Designing an antibody Fv against a bacterial heavy-metal-associated domain-containing protein

The target is a bacterial heavy-metal-associated domain-containing protein, with this sequence: MKENNISRYAEKKENALMETVVLKVSGMETEKDPKKVRRAAKQFEGVSKVTVNQETGEVEVGFEPPATLNVIKLAIEEEGFTVSE

The starting Fv, numbered sequentially along each chain, was: VH: DVQLQESGPSLVKPSQTLSLTCSVTGDSVSGILWSWIRKFPGNRLEYMGYVRYDGSTYYNPSLKSRISITRDTSKNQYYLDLNSVTTEDTATYYCANGLGQYWGQGTLVTVSA VL: DIVLTQSPATLSVTPGNSVSLSCRASQSVGNLLHWYQQKSHESPRLLIKAVYFRMSGIPSRFSGSGSGTDFTLSINSVETEDFGMYFCQQLLSGPYTFGGGTKLEIK

Predicted complex (target, then binder):
Amino acid sequence: MKENNISRYAEKKENALMETVVLKVSGMETEKDPKKVRRAAKQFEGVSKVTVNQETGEVEVGFEPPATLNVIKLAIEEEGFTVSE
Amino acid sequence: DVQLQESGPSLVKPSQTLSLTCSVTGDSVSGILWSWIRKFPGNRLEYMGYVRYDGSTYYNPSLKSRISITRDTSKNQYYLDLNSVTTEDTATYYCANGLGQYWGQGTLVTVSA
Amino acid sequence: DIVLTQSPATLSVTPGNSVSLSCRASQSVGNLLHWYQQKSHESPRLLIKAVYFRMSGIPSRFSGSGSGTDFTLSINSVETEDFGMYFCQQLLSGPYTFGGGTKLEIK
């Protein structure tokens, strides 16, 4: 009973192509830096959501193919920030 | 958009230090990572290294004992010093935003006696 | 160092025809590979970032494909302004090496 309900939820979520990951980004020192991070991540087709918390360094990224996590991380690092996970 | 301009001597003698300046301007300067890249005669490109806005660096291991990349954030300038040059260091030197997003015009440096 | 081998070294093409330029890596670089164009007396210009992502202002006749070790830059219906040198660069790890280039020239 409970397993069947959980399985149906899992099947619905497995049909979604989008992933959401929270990255830890350091080096955002100025008030303009969150915008740089957001712009860097959003440049890729497939990125639909980028939320930056400058105080915690947490960057939430929603994406689907052709975008990949590694390409998004590269873009943020190319702007000079440090990404840890 | 960002504008990058290399400046420095066009001729350097062997065993001397090659010193170049990259001046960066523009309202949409997006990078805090700035690279030096060179192109040898014969179209071979070599990534030399970068400096971040905070002063931290990465250097190509093939150059590590000879290269220094620094910056002056008040002038928005980035510097390359390459020590003990030989004729094999003759190349066009570029500065670039990021690892190669936007490139300067390049400056040819010839190393000869 | 990760070695990038570009082939052919020279590619002669009649304008209007389509071409493919190859870049092969000595080990997997995932999709962390950029393509550049350099025309005579100009600086390199980033065409395609991370295999697939065409930079703003780059004509749609340019496209990239591949992953891992085998990458292709395709130019559909080559125009006269497309002649010049093309380079690939891997961004997986330093030193961020470049391929040896392909010269695209008029046939």
């Amino acid at each position: 009973m409970k397993e069947n309900n959980i399985s149906r939820y899992a099947e619905k979520k497995e049909n979604a192509l989008m992933e959401t990951v929270v990255l830890k980004v350091s080096g955002m020192e100025t008030e303009k830096d969150p915008k740089k991070v957001r712009r860097a991540a959003k440049q890729f087709e497939g990125v639909s959501k980028v939320t930056v918390n400058q105080e915690t360094g947490e960057v939430e990224v929603g994406f689907e193919p052709p975008a990949t996590l590694n390409v998004i991380k590269l873009a943020i690092e190319e702007e000079g920030f440090t990404v840890s996970e | 958009d960002v504008q990058l301009q290399e400046s420095g001597p066009s001729l350097v003698k062997p065993s001397q230090t090659l010193s170049l300046t990259c001046s960066v301007t523009g309202d949409s300067v997006s990078g805090i990572l700035w690279s030096w890249i060179r192109k040898f005669p014969g179209n071979r490109l070599e990534y030399m290294g970068y400096v971040r806005y905070d002063g931290s660096t990465y250097y190509n291991p093939s150059l590590k004992s000879r290269i220094s990349i620094t910056r002056d954030t008040s002038k928005n300038q980035y510097y390359l010093d390459l020590n003990s040059v030989t004729t094999e260091d003759t190349a066009t030197y570029y500065c670039a935003n990021g690892l190669g997003q936007y490139w300067g015009q390049g400056t040819l440096v010839t190393v000869s006696a | 160092d990760i070695v990038l081998t570009q082939s052919p070294a020279t590619l002669s093409v009649t304008p209007g025809n389509s071409v493919s330029l190859s870049c092969r890596a000595s080990q997997s670089v995932g999709n962390l590979l950029h393509w550049y164009q350099q025309k005579s007396h100009e600086s390199p210009r980033l065409l395609i970032k991370a295999v697939y992502f065409r930079m703003s202002g780059i004509p749609s006749r340019f496209s990239g494909s591949g992953s891992g070790t085998d990458f292709t830059l395709s130019i559909n219906s080559v125009e006269t302004e497309d002649f010049g040198m093309y380079f690939c660069q891997q961004l997986l790890s330093g030193p961020y090496t470049f391929g040896g280039g392909t010269k695209l020239e008029i046939k």

All structures and binding outcomes here were predicted by computation, not measured.

The first step, heavy Leu33→Phe / light Asn31→Gln, was predicted to be damaging. Heavy Leu33 had only grazed the target from Glu77 to Gly80, and light Asn31 had lain at the fringe of target Thr68 and Val71. Both replacements were larger, so crowding was a possible cause, but the variant gave no reliable docked structure and the two effects could not be separated. The starting design was kept.

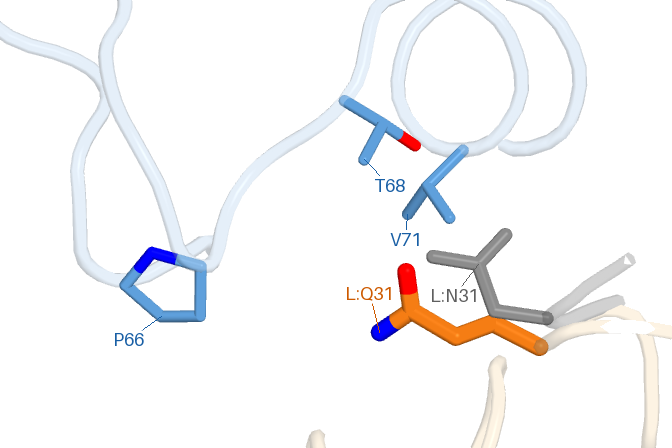
Light Asn31→Gln beside target Pro66, Thr68 and Val71, with the old side chain in gray, the new one in orange and the target's residues in blue. Each close-up shows one of several predicted models, with close polar atoms joined by dashes; a bond that most other predictions lack is treated as absent in the text.

The next step, light Leu91→Ile, was computed to be unfavorable. Leu91, in CDR-L3, had rested against Leu74 on a target helix, and with isoleucine the complex could not be modelled with confidence. The two side chains are equally large and similarly hydrophobic, but isoleucine branches closer to the backbone, so this contact probably depended on shape. Leucine stayed.

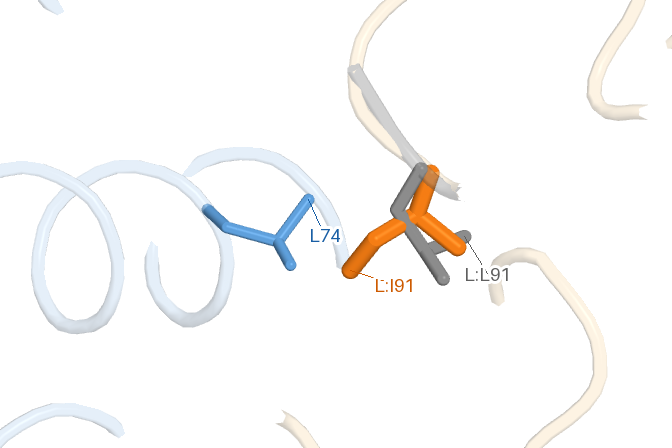
Light Leu91→Ile near target Leu74, with the variant overlaid on the earlier design's pose.

With heavy Ser30→Met / heavy Arg52→Tyr, predicted binding was weaker. Ser30 had made only glancing contact with target Lys36 and Glu79, whereas Arg52, in CDR-H2, had hydrogen-bonded to Thr82 on a target strand. No dependable binding mode emerged. Losing the arginine's long, flexible hydrogen-bond donor was a plausible cause, though the methionine may also have contributed. Neither mutation was retained.

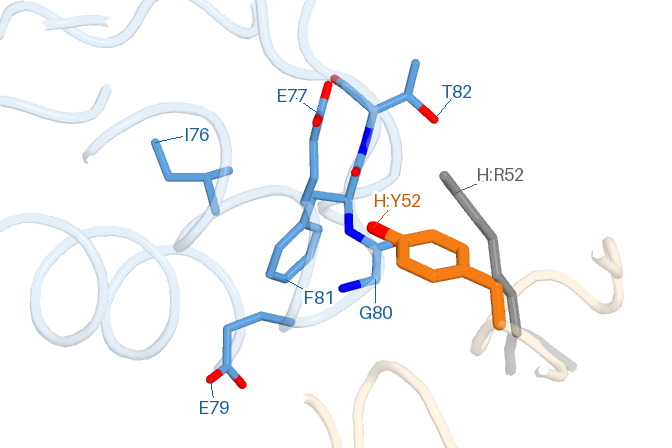
Heavy Arg52→Tyr overlaid on the earlier design's pose, with target Ile76, Glu77 and Glu79 through Thr82.

Light Lys49→Tyr was predicted to bind worse. Although a framework residue, Lys49 had been part of the interface, hydrogen-bonding to target Gln43 and lying against Phe44. Lysine suits such a site because it has a flexible hydrocarbon stem and a charged tip. A rigid, neutral ring may have been unable to do both jobs, but the variant's placement was too uncertain to tell. The starting design remained the best design so far.

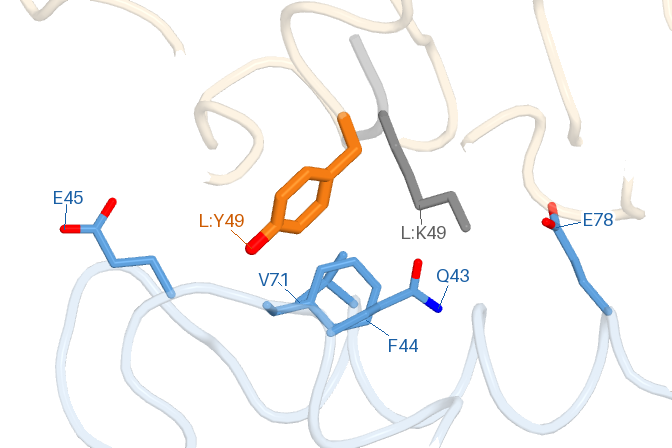
Light Lys49→Tyr among target Gln43, Phe44, Glu45, Val71 and Glu78.

Heavy Ile32→Gly, in CDR-H1, was predicted to be advantageous. The isoleucine had packed against the target loop at Gly80 and Phe81. Glycine gave that up and made a backbone-to-backbone hydrogen bond with target Glu79, while heavy Tyr53 came to rest on target Gly80. Removing the side chain seemed to let the two main chains approach, which was apparently worth more than the lost hydrophobic contact. This became the best design so far.

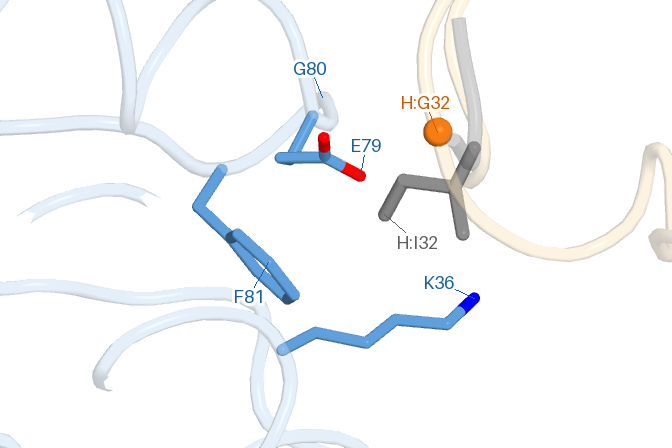
Heavy Ile32→Gly with target Lys36, Glu79, Gly80 and Phe81.

On that background, light Asn31→Glu was computed to be favorable. The asparagine, in CDR-L1, had brushed target Pro66, Thr68 and Val71, and the glutamate stayed just as loosely beside Thr68 and Val71. With no new hydrogen bond or salt bridge, the contacts did not explain the gain. Glu31 was carried forward along with heavy Gly32.

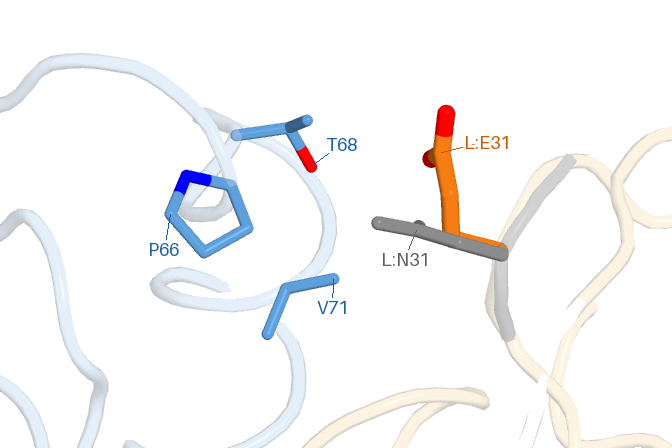
Light Asn31→Glu near target Pro66, Thr68 and Val71.

After light Leu32→Ile, predicted binding was weaker. Leu32 had spanned Asn70, Val71 and Leu74, which lie on one face of a target helix. Isoleucine held only Leu74, and light Leu91 lost its own packing against that residue. Light Lys49 gained a salt bridge to target Glu78, but this evidently did not make up for the poorer hydrophobic fit. The mutation was dropped.

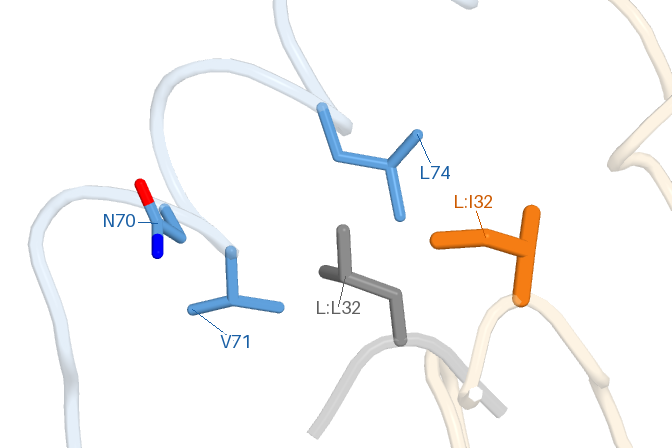
Light Leu32→Ile beside target Asn70, Val71 and Leu74.

Light Leu32→Val was predicted to be damaging. Valine kept the contacts with target Asn70 and Leu74 but no longer packed against Val71. Isoleucine and valine both branch at the beta carbon and both lost Val71, suggesting that leucine's more distant fork was what covered this patch. The best design so far kept its leucine.

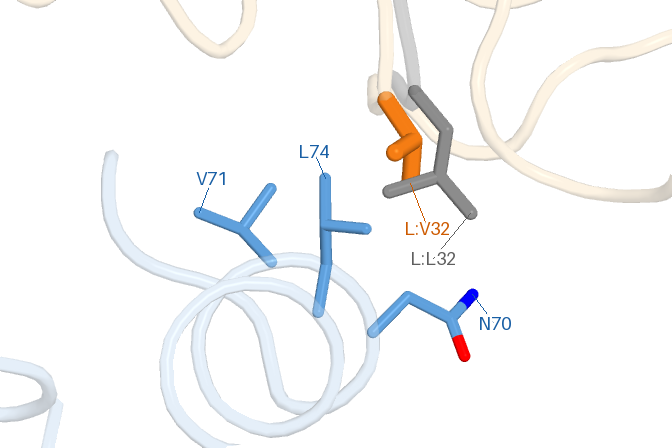
Light Leu32→Val beside target Asn70, Val71 and Leu74.

Heavy Leu99→Pro, in CDR-H3, was predicted to bind better. The leucine had packed against target Glu78 and made a backbone hydrogen bond to it. Proline kept the packing without the hydrogen bond, and light Lys49 formed a salt bridge with Glu78. The ring may have stiffened the loop while leaving the carboxylate available to the lysine. That bridge had also appeared with light Leu32→Ile, so it was no guarantee of a gain in itself. Pro99 joined the best design so far.

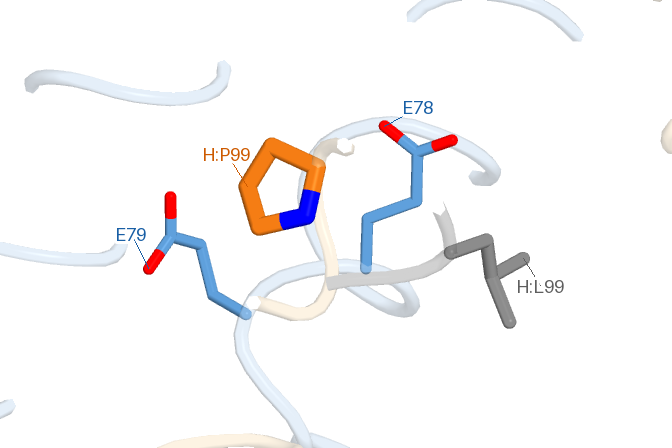
Heavy Leu99→Pro with target Glu78 and Glu79, the old binder overlaid on the new pose.

The step heavy Gly32→Ala was computed to be unfavorable. By then Gly32 was only in slight contact with target Glu79 and Gly80, and alanine was much the same, while light Phe53 gained packing against target Val71. These contacts gave no clear reason for the loss. Since glycine had outdone both isoleucine and alanine, the loop may have needed its backbone freedom or its lack of bulk. Gly32 was retained.

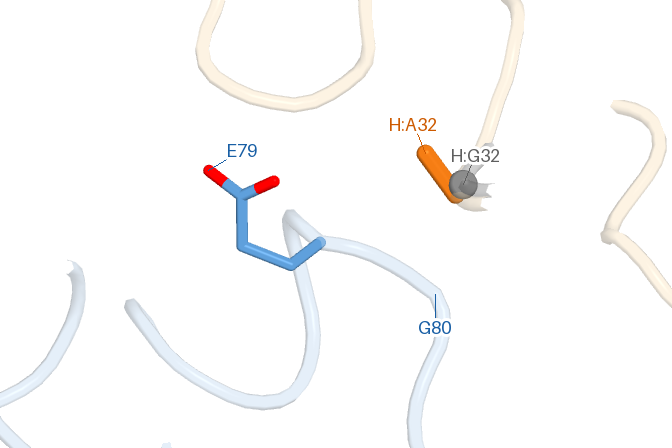
Heavy Gly32→Ala next to target Glu79 and Gly80.

Heavy Arg52→Asp was predicted to be severely damaging. The arginine had hydrogen-bonded to target Thr82, and without it no credible complex was found. Aspartate is much shorter, and it brought a negative charge toward a stretch of the target that carries Glu77, Glu78 and Glu79. Lost reach and charge repulsion could both have mattered. Arg52 stayed.

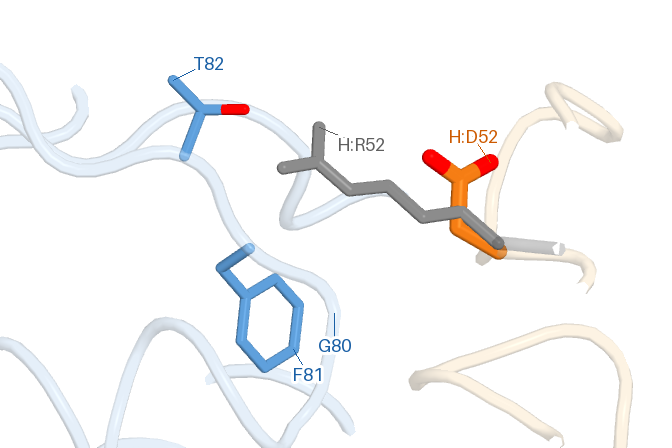
Heavy Arg52→Asp with target Gly80, Phe81 and Thr82.

With heavy Tyr53→Thr / light Glu31→Asp, predicted binding was stronger. Heavy Tyr53 had packed against target Gly27, Glu29 and Gly80, whereas threonine merely skimmed Gly27, Glu79 and Gly80. On the light chain, the loosely placed glutamate gave way to an aspartate that hydrogen-bonded to target Thr68 and packed against Val71. Heavy Leu33 also settled against target Glu78. The shorter acid appeared well matched to the threonine hydroxyl, and losing the ring may have let the heavy chain reseat, but neither mutation was tested alone. Both were carried forward.

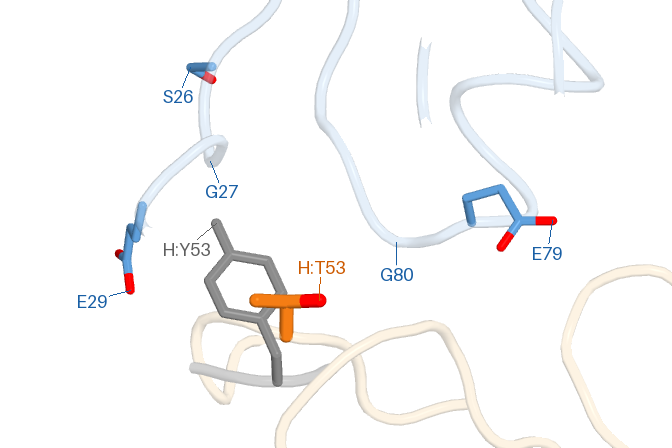
Heavy Tyr53→Thr with target Ser26, Gly27, Glu29, Glu79 and Gly80.

The combination heavy Arg52→Asp / light Leu32→Val was computed to be highly unfavorable. Heavy Arg52 had been lying against target Gly80 as well as hydrogen-bonding to Thr82, and light Leu32 still covered target Asn70, Val71 and Leu74. The variant could not be placed reliably on the target. Each mutation had already weakened predicted binding separately, the aspartate much more, and the intervening changes did not rescue the pair. Both were discarded.

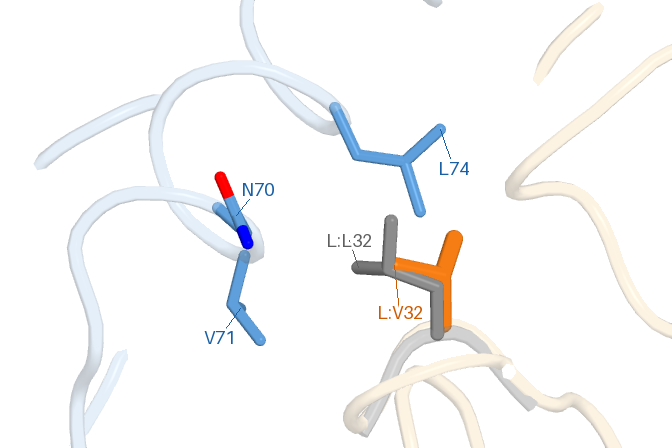
Light Leu32→Val overlaid on the earlier design's pose, with target Asn70, Val71 and Leu74.

Light Phe53→Trp, in CDR-L2, was predicted to be tolerated, with binding about unchanged. Tryptophan lay against target Phe44, Glu45 and Pro66, just as phenylalanine had. This loop surface seemed to accept either aromatic ring without rewarding the larger one, and the best design so far kept Phe53.

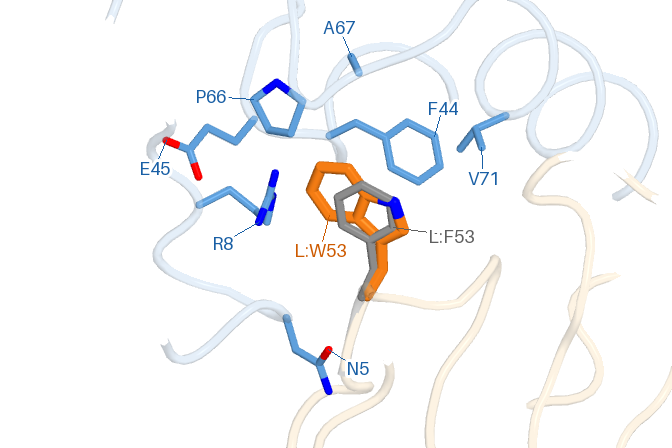
Light Phe53→Trp with target Phe44, Glu45, Pro66 and nearby residues, the old binder overlaid on the new pose.

Light Leu32→Glu was predicted to bind far worse. The leucine had covered target Asn70, Val71 and Leu74, and with glutamate no convincing bound arrangement was obtained. Burying a carboxylate against this largely hydrophobic patch would be costly, which could explain why the loss was greater than with isoleucine or valine. The mutation was not kept.

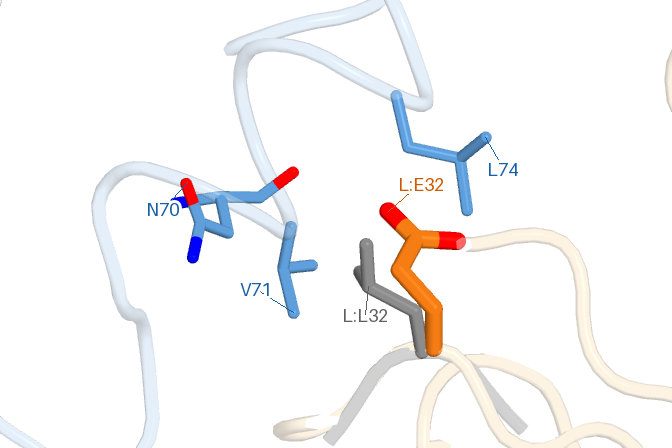
Light Leu32→Glu overlaid on the earlier design's pose, beside target Asn70, Val71 and Leu74.

The best design overall differed from the start by heavy Ile32→Gly / heavy Tyr53→Thr / heavy Leu99→Pro / light Asn31→Asp. It was predicted to bind far better than the starting Fv, with a confidently modelled interface. Its sequence was: VH: DVQLQESGPSLVKPSQTLSLTCSVTGDSVSGGLWSWIRKFPGNRLEYMGYVRTDGSTYYNPSLKSRISITRDTSKNQYYLDLNSVTTEDTATYYCANGPGQYWGQGTLVTVSA VL: DIVLTQSPATLSVTPGNSVSLSCRASQSVGDLLHWYQQKSHESPRLLIKAVYFRMSGIPSRFSGSGSGTDFTLSINSVETEDFGMYFCQQLLSGPYTFGGGTKLEIK

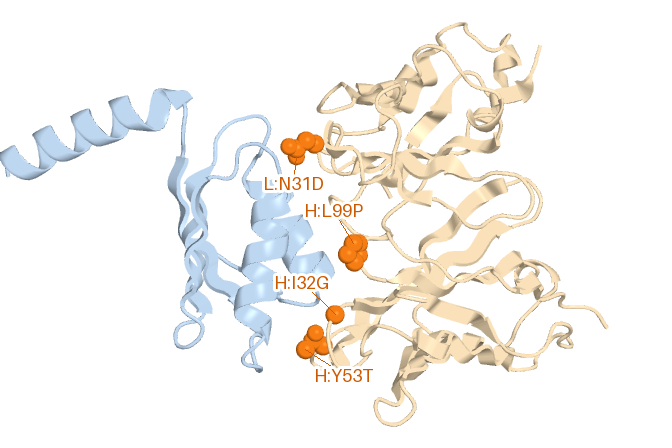
The whole final complex, with the target in pale blue, the binder in pale orange and the side chains that differ from the start as orange spheres.

Taken together, the predictions favored a close hydrophobic fit to the target helix bearing Val71 and Leu74, supplied by leucines at light 32 and 91, with light Ala50 against Val71. Beside this, they favored an aromatic ring at light 53, either phenylalanine or tryptophan, over target Phe44, Glu45 and Pro66. Light 31 did well with an acid, and aspartate there hydrogen-bonded to target Thr68, although its benefit was never separated from that of heavy Thr53.

Target Glu78 was the polar center of the final model, with a salt bridge from light Lys49, a hydrogen bond from light His34 and packing from heavy Leu33 and Pro99. The predictions favored long, basic side chains at light 49, which also reached target Gln43 and Phe44, and at heavy 52, which reached target Gly80 and Thr82. They also favored glycine at heavy 32, facing the target's Glu79–Gly80 turn, and proline over leucine at heavy 99. They argued against beta-branched replacements for the two light-chain leucines, tyrosine at light 49, alanine or isoleucine at heavy 32 and, most strongly, an acid in place of light Leu32 or heavy Arg52.